What Makes an Antibody Fv Better Against a Bacterial Endonuclease

Our target today is an endonuclease from the Bacteroidota/Chlorobiota group, and this may be just one domain of it: MFQVYALYSPRFDEIYIGYSTNAKKRLASHNNERNKSYTKRYRPWKIVFTEEFDTRSEAMRRERELKTAKGREYVWSKVKEMFG

The starting binder is an antibody Fv, with VH and VL each numbered sequentially from its own first residue: VH: DVQLQESGPSLVKPSQTLSLTCSVTGDSIRNYGWSWIRKFPGNRLEYMGYVSRVGFTFYNPSLKSRISITRDTSKNQYYLDLNSVTTEDTATYYCANLALDYWGQGTLVTVSA VL: DIVLTQSPATLSVTPGNSVSLSCRASQSIGDYLHWYQQKSHESPRLLIKFASTLESGIPSRFSGSGSGTDFTLSINSVETEDFGMYFCQQAISLLATFGGGTKLEIK

A model of the two together, with the target as the first chain:
Amino acid sequence: MFQVYALYSPRFDEIYIGYSTNAKKRLASHNNERNKSYTKRYRPWKIVFTEEFDTRSEAMRRERELKTAKGREYVWSKVKEMFG
Amino acid sequence: DVQLQESGPSLVKPSQTLSLTCSVTGDSIRNYGWSWIRKFPGNRLEYMGYVSRVGFTFYNPSLKSRISITRDTSKNQYYLDLNSVTTEDTATYYCANLALDYWGQGTLVTVSA
Amino acid sequence: DIVLTQSPATLSVTPGNSVSLSCRASQSIGDYLHWYQQKSHESPRLLIKFASTLESGIPSRFSGSGSGTDFTLSINSVETEDFGMYFCQQAISLLATFGGGTKLEIK
Repeated sequence: MFQVYALYSPRFDEIYIGYSTNAKKRLASHNNERNKSYTKRYRPWKIVFTEEFDTRSEAMRRERELKTAKGREYVWSKVKEMFG
Repeated sequence: DVQLQESGPSLVKPSQTLSLTCSVTGDSIRNYGWSWIRKFPGNRLEYMGYVSRVGFTFYNPSLKSRISITRDTSKNQYYLDLNSVTTEDTATYYCANLALDYWGQGTLVTVSA
Repeated sequence: DIVLTQSPATLSVTPGNSVSLSCRASQSIGDYLHWYQQKSHESPRLLIKFASTLESGIPSRFSGSGSGTDFTLSINSVETEDFGMYFCQQAISLLATFGGGTKLEIK
């Protein structure tokens, strides 16, 4: 089971899109003080939504879709629903 | 180089609406979230709220019934409206980006009869 | 609400000496603590983010430390331009809150 997830950073008004087998564990990693990726500077992150897929390639395809201009608009609409 | 500048009246009467403008130069305001902060006499800072790049807002609960933050992306400006002011709203008002690493110079607003 | 308590309220120092300013949080905030300087008639200026990361353009005599509830801003060899107010700010919640400030003044 694979999860595509969208994160929101309330303090920076930023989104991040990724996939994993465990979105909650990935969220904890993104928020960790020892995080070395660019997501460190936008901590803390919150999950906006997750989507479930049976295969890795389905999740990767969906992640790429969400990273397009139209996909990002969809993610921002979900942020607005949750935080607006 | 992002720069912010507050503008608006320096004196407002009690019960009126305090209205301020933040003019932003150096980048488009649609790319970021934007905040208002105020500093009271005695140096206490209070975060007032923000508007997101997609237009939703978050307000300090202590102000929620009185505050409105809006923007006009065509003018590259965002605004504060604070309704029903009292003398306790006398403060220096700052605009800032949401991350609070770019600040305007601040504008003192006195609420007095 | 997360309360930040800064101490001392006022700190008098002779230029050239070193000082430490304290900020204590009412609950653990990890490393989500930023420090600001505000000089008379100026806006706040970000000095330190995430407890210990020096902001670009800030002199290296400034440093920050701590995690959880207890945080320290240190200024090594205070210069005359350093006098003014210092605020801590928690960045873990949507509602940013600030400490009451420490006034650094010439002795």

Everything I'll say about structure and binding comes from computation; none of it has been measured in a laboratory.

The first variant carried two changes in VL, F50Y and S93D. F50, in CDR-L2, packed on the target's R41 and R43. S93, in CDR-L3, made only light contact with the target's R11. Once F50Y and S93D were introduced, the binder was predicted to be neither tighter nor weaker, so the starting design stayed in place. The Y50 side chain hydrogen-bonded to the backbone of R41 and R43 but packed only on R43, and D93 touched R11 as lightly as before. Perhaps the new polar contacts merely paid for the lost packing.

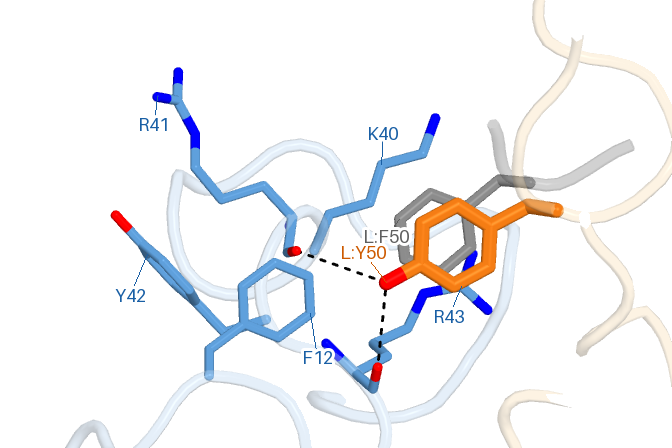
Close-up of VL F50Y, with the old side chain in gray, the new one in orange, and target residues F12, K40, R41, Y42 and R43 in blue. In every panel, a dashed line is a polar contact in that particular model; the text counts only contacts that most of the models share.

Next came a single change in CDR-L3, VL A96P. A96 sat at the edge of the interface, just grazing the target's R11. After A96P, the binder was predicted to hold on to the target more tightly than the starting design did, and the change was carried forward. P96 now packed properly on R11. The likely reason is size: proline offers more nonpolar surface than alanine.

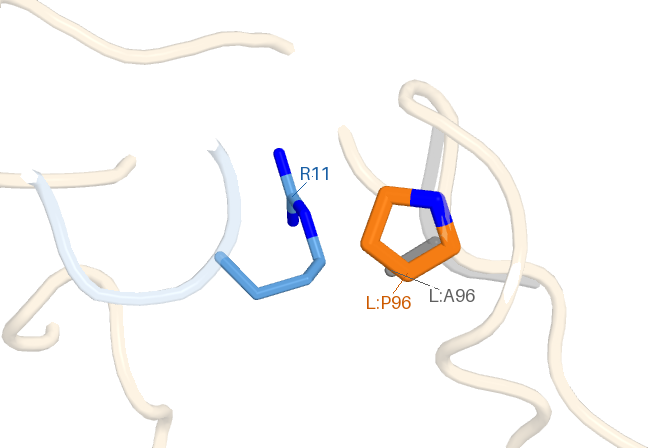
Close-up of VL A96P beside target residue R11.

We then moved to CDR-H3, with VH L98N. L98 packed on the target's R11, F12 and D13, and its backbone hydrogen-bonded to R11. For predicted binding to the target, L98N was beneficial, and it joined the best design so far. The N98 side chain hydrogen-bonded to the backbone of P10, while its own backbone kept the bond to R11. Next door, the backbone of VH A99 gained a hydrogen bond with the backbone of R11. My inference is that a polar side chain suits this stretch of loop, where backbone groups are there to be bonded.

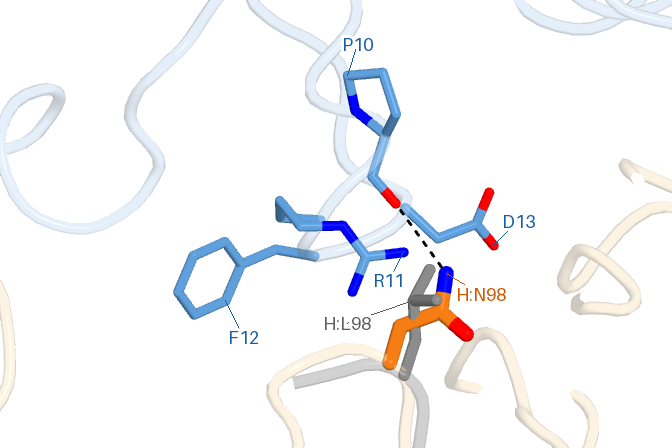
Close-up of VH L98N with target residues P10, R11, F12 and D13.

In CDR-H2, the next variant had VH R53K. R53 was a busy residue: it formed salt bridges with the target's D13 and E14, packed on D13 and W76, and hydrogen-bonded with D13 through both its backbone and its side chain. The binder bearing R53K was predicted to stick to the target about as well as the best design so far, so the change was not kept. K53 held the backbone bond to D13, the salt bridge with E14 and the packing on W76, but lost the rest. VH S52 picked up a hydrogen bond to D13. Keeping the positive charge beside two acids probably explains why so little changed.

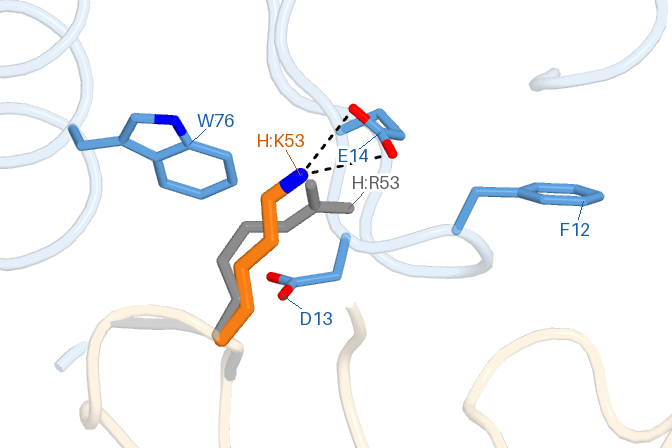
Close-up of VH R53K with target residues F12, D13, E14 and W76.

The next variant paired VH V54E, in CDR-H2, with VL A91G, in CDR-L3. V54 packed on the target's W76, and A91 lightly touched R11 and P44. With both changes included, the binder was expected to underperform the best design so far by a wide margin, and neither was kept. The model gave no trustworthy placement for this complex, so there are no new contacts to read. A charged side chain is a poor replacement for a nonpolar one against tryptophan, but the pair was tested together, so the blame can't be assigned.

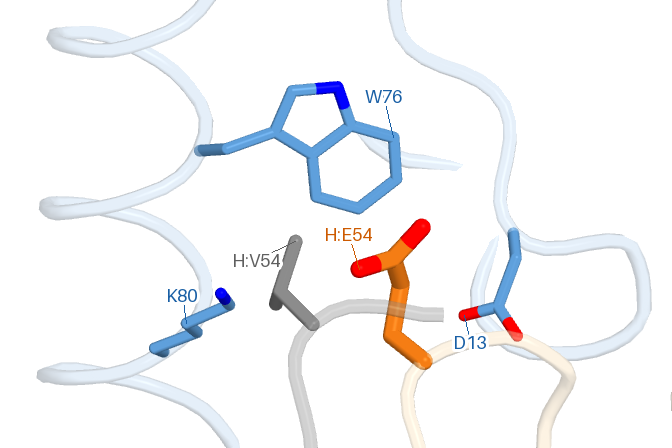
Close-up of VH V54E with target residues D13, W76 and K80.

Two positions along, VH F56V changed a CDR-H2 residue that packed on the target's Y8, V79, K80, F83 and G84. On the matter of F56V, predicted binding suffered badly, and F56 stayed. Again the complex could not be placed reliably. Valine is smaller than phenylalanine and has no aromatic ring, so it probably can't cover the same patch.

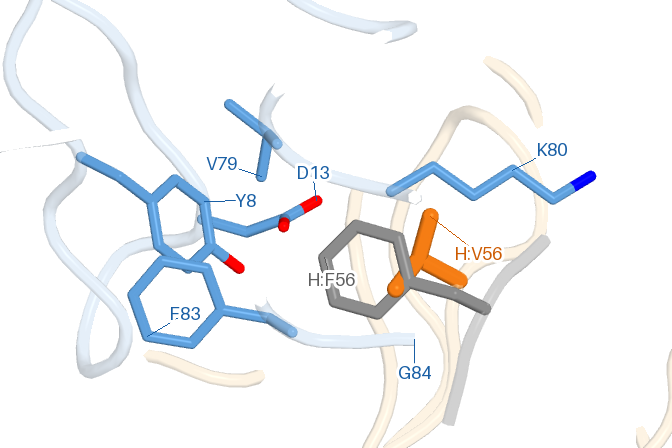
Close-up of VH F56V, laid onto the earlier design's pose, with target residues Y8, D13, V79, K80, F83 and G84.

VH F58V was also in CDR-H2, but F58 had no steady contact with the target at all. Once F58V was introduced, the binder was predicted to become tighter, and the change was carried forward. V58 made only a slight contact with the target's F83, and the neighbouring F56 lost its packing on Y8. Those contacts don't account for the gain. A smaller side chain may simply fit better here, but that is a guess.

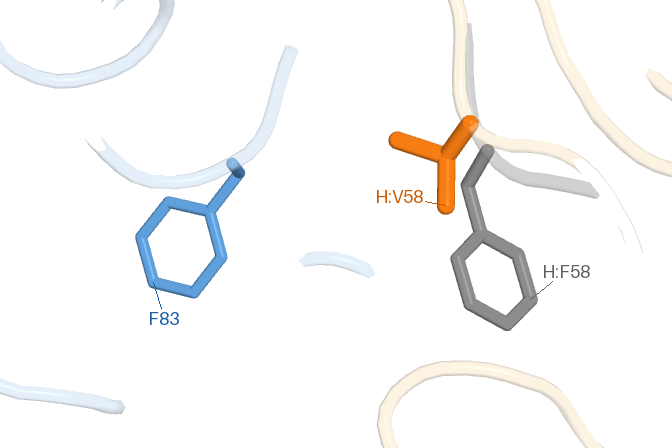
Close-up of VH F58V with target residue F83.

Back in CDR-L3, VL I92R replaced an isoleucine that lightly touched the target's P44 and K46. After I92R, the binder was predicted to hold on to the target far more loosely than the best design so far, and the change was dropped. The backbone of R92 hydrogen-bonded to K46, yet its positive charge now sat close to that lysine's own. Elsewhere, VH Y47 lost a hydrogen bond to R11, VH F56 its packing on G84, and VL P96 its packing on R11. Repulsion between like charges is the likely culprit.

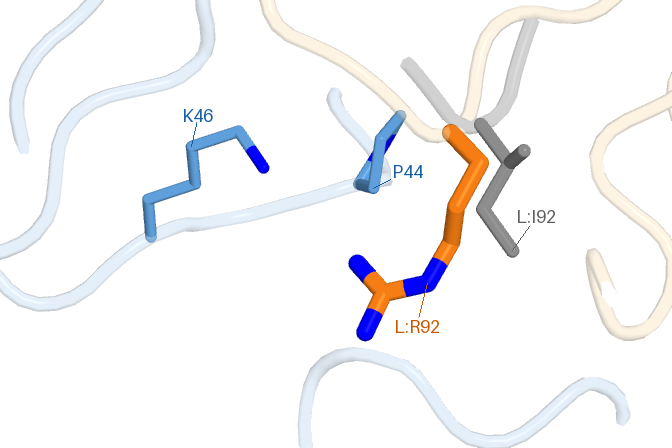
Close-up of VL I92R with target residues P44 and K46.

VL L94V was a gentler change in the same loop. L94 packed on the target's P10 and F83. For predicted binding, L94V was harmful, plainly though not drastically, and leucine stayed. The odd thing is that the contacts looked richer. V94 packed on P10, K46 and F83, and its backbone hydrogen-bonded to R11. VH S52 and R53 gained hydrogen bonds, to D13 and to the backbone of F12, and VL A91 packed on R11. The contacts don't explain this loss, and I'd rather leave it open.

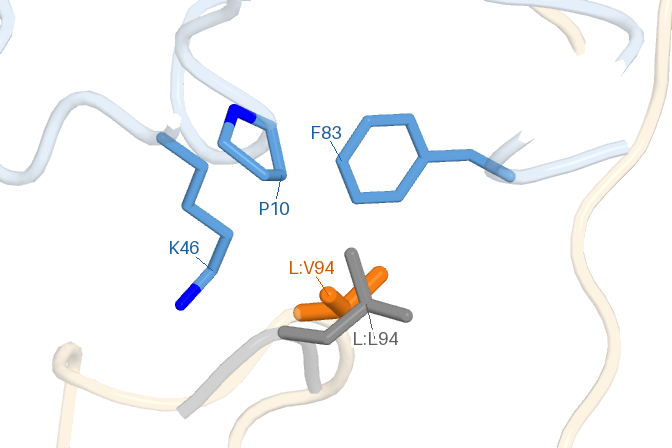
Close-up of VL L94V with target residues P10, K46 and F83.

Returning to CDR-H2, VH V54L swapped one nonpolar side chain for a slightly larger one, at the position that packed on the target's W76. The binder bearing V54L was predicted to stick to the target much worse than the best design so far, and V54 was retained. No dependable pose came out, so we can't see what L54 would have touched. Since leucine is just as nonpolar, the problem is more likely one of size or shape.

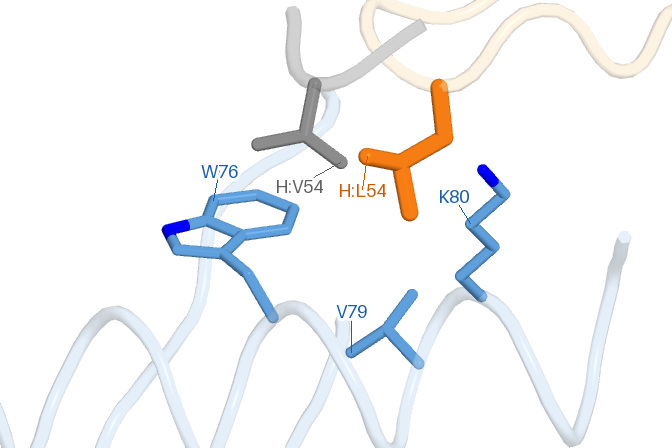
Close-up of VH V54L with target residues W76, V79 and K80.

VH N98L put the starting leucine back into CDR-H3. N98 was hydrogen-bonding to the backbone of the target's P10 through its side chain, and to R11 through its backbone. With N98L included, the binder was predicted to fall far behind the best design so far, so asparagine stayed. L98 recovered its packing on R11, F12 and D13 and kept the backbone bond to R11. But the bond to P10 went, as did the hydrogen bonds to R11 from VH Y47 and the backbone of A99. It seems that extra nonpolar packing didn't make up for the lost hydrogen bonding.

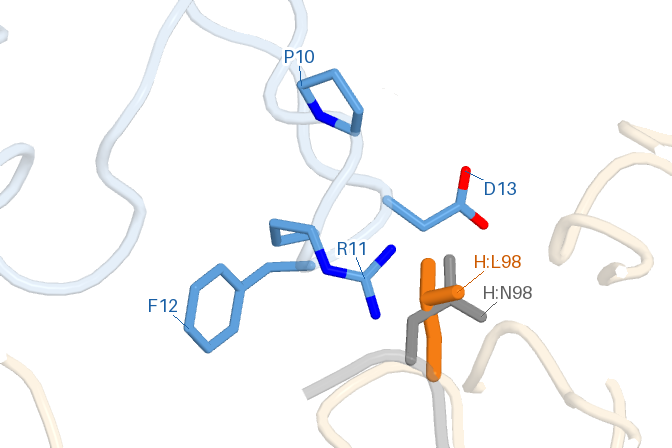
Close-up of VH N98L with target residues P10, R11, F12 and D13.

Beside it in CDR-H3, VH A99M enlarged a small residue that packed on the target's F12 and whose backbone hydrogen-bonded with the backbone of R11. On the matter of A99M, predicted binding suffered severely, and the alanine was kept. M99 actually preserved both of those contacts, and VH S52 and V58 even gained some, with D13 and F83. The losses were Y47's hydrogen bond to R11 and F56's packing on G84. Perhaps the longer side chain crowds its surroundings.

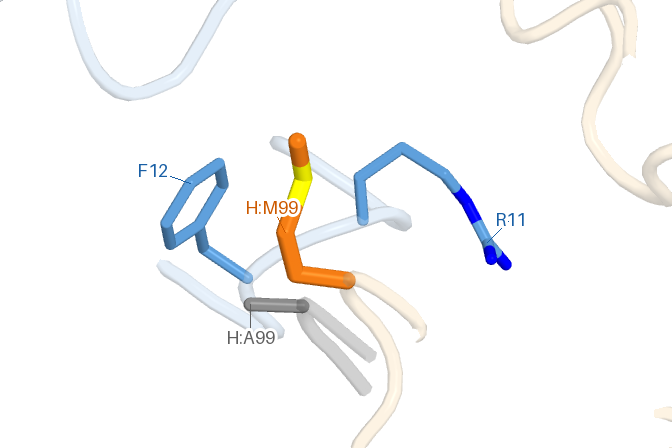
Close-up of VH A99M with target residues R11 and F12.

VH V54A trimmed the CDR-H2 valine that packed on the target's W76. Once V54A was introduced, the binder was predicted to become much weaker, and it was set aside. Here too, the complex had no reliable pose. Alanine is nonpolar but smaller, so it probably leaves W76 poorly covered.

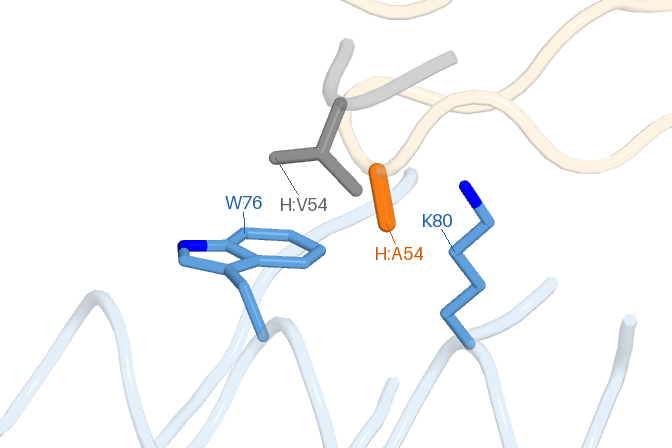
Close-up of VH V54A with target residues W76 and K80.

Over in CDR-L1, VL Y32S replaced a tyrosine whose side chain hydrogen-bonded to the backbone of the target's N31 and packed on R43 and P44. After Y32S, the binder was predicted to hold on to the target far more loosely than the best design so far, and Y32 stayed. S32 kept only a faint contact with P44, and VH Y47 lost its hydrogen bond to R11. Serine has a hydroxyl too, but it is probably too small to do tyrosine's job.

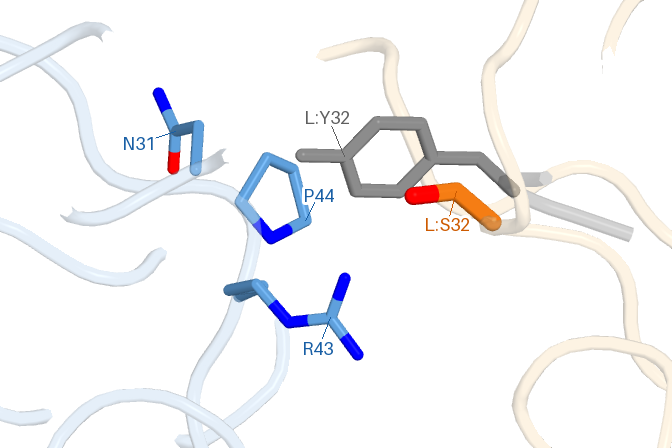
Close-up of VL Y32S with target residues N31, R43 and P44.

VH F56Y kept the aromatic ring in CDR-H2 and added a hydroxyl. In the best design so far, F56 packed on the target's W76, V79, K80, F83 and G84. For predicted binding, F56Y was severely harmful, and phenylalanine remained. No trustworthy pose was available to show why. The added polar group may be unwelcome in a largely nonpolar setting.

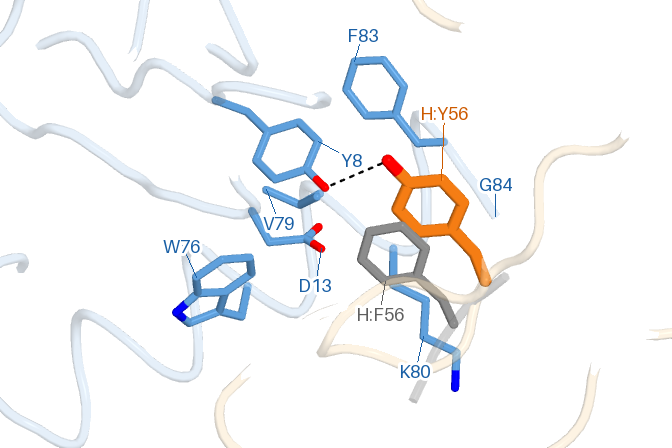
Close-up of VH F56Y with target residues Y8, D13, W76, V79, K80, F83 and G84.

With VH A99E, a larger, charged residue took the CDR-H3 position that packed on the target's F12 and shared a backbone hydrogen bond with R11. The binder bearing A99E was predicted to stick to the target much worse than the best design so far, and it was rejected. The pose was again unreliable. Glutamate's bulk, its charge, or both could be at fault next to F12.

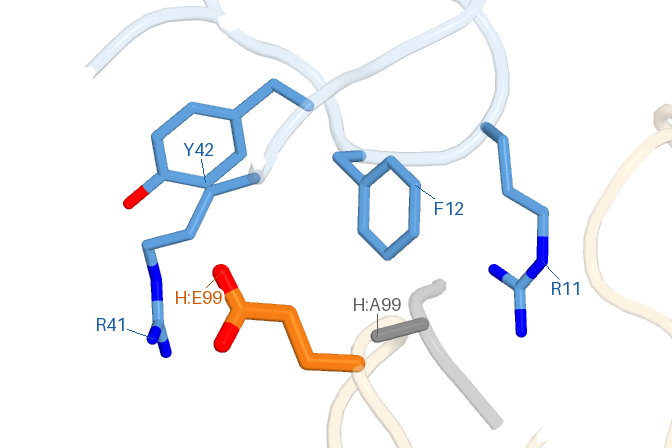
Close-up of VH A99E with target residues R11, F12, R41 and Y42.

Another variant combined VH R53N and VH A99S. R53 still had its salt bridges with the target's D13 and E14, its packing on D13 and W76, and its hydrogen bonds with D13; A99 had its contacts with R11 and F12. With both changes included, the binder was predicted to underperform the best design so far by a large margin, and neither was adopted. No dependable contacts could be read. Asparagine gives up the positive charge facing two acids, which may well matter, but the pairing doesn't let us separate the two changes.

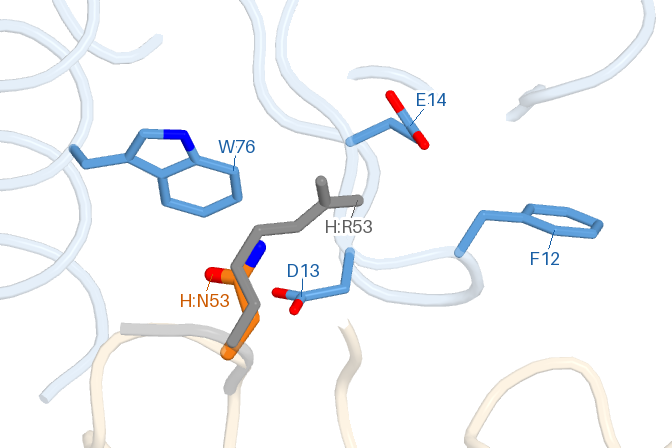
Close-up of VH R53N with target residues F12, D13, E14 and W76.

The next variant joined VH G33A, in CDR-H1, to VH R53K, in CDR-H2. The backbone of G33 hydrogen-bonded to the target's D13, and R53 had the same contacts as just described. On the matter of G33A with R53K, predicted binding improved, and both changes were carried forward. A33 packed on D13 in place of the backbone bond. K53 kept everything R53 had except the salt bridge with D13, and S52 gained a hydrogen bond to D13, while Y47 lost its bond to R11. R53K alone had made little difference in an earlier design, so the alanine's added packing may have helped, but G33A was never tested by itself.

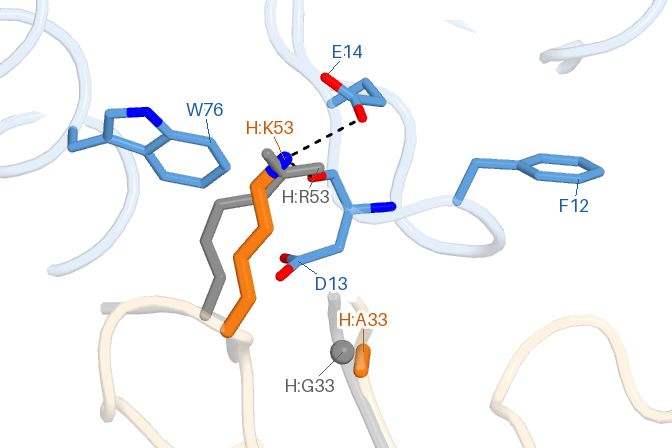
Close-up of VH G33A and R53K with target residues F12, D13, E14 and W76.

That variant is the overall best, predicted to bind far better than the starting design. It carries VH G33A, R53K, F58V and L98N, and VL A96P: VH: DVQLQESGPSLVKPSQTLSLTCSVTGDSIRNYAWSWIRKFPGNRLEYMGYVSKVGFTVYNPSLKSRISITRDTSKNQYYLDLNSVTTEDTATYYCANNALDYWGQGTLVTVSA VL: DIVLTQSPATLSVTPGNSVSLSCRASQSIGDYLHWYQQKSHESPRLLIKFASTLESGIPSRFSGSGSGTDFTLSINSVETEDFGMYFCQQAISLLPTFGGGTKLEIK

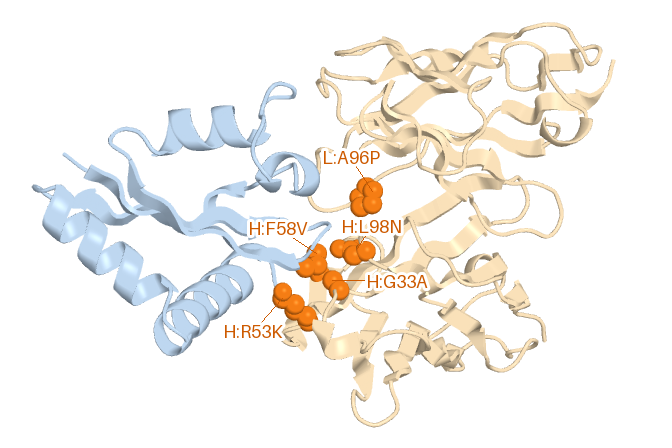
The whole final complex, with the target in pale blue, the binder in pale orange, and the side chains that differ from the start as orange spheres.

So what does this target want from a binder? The predictions favor a nonpolar CDR-H2 against its helices. VH position 54 wants valine: alanine and leucine both did far worse, and so did glutamate, though with a second change. Position 56 wants phenylalanine, neither smaller nor hydroxylated. At 58, valine was preferred to phenylalanine, for reasons we can't see.

Next to D13 and E14, VH position 53 wants a positive charge, and lysine or arginine will serve. Avoid giving that charge up, with the caution that asparagine was tried only alongside A99S. Alanine at 33 looks promising, but only in company with R53K.

Along the P10 to F12 loop, VH position 98 favors asparagine, which beat leucine in both directions. Position 99 should stay alanine; methionine and glutamate were both very costly, and serine is unresolved.

In VL, keep tyrosine at 32 for N31, R43 and P44, leucine at 94 for P10 and F83, and proline at 96 for R11. Position 50 seems to accept phenylalanine or tyrosine, judging from one paired variant. And avoid arginine at 92, close to the target's K46.

One last lesson: counting contacts is not enough. L94V gained several and was still predicted to be worse, while the final design lost Y47's hydrogen bond to R11 and was still predicted to be better.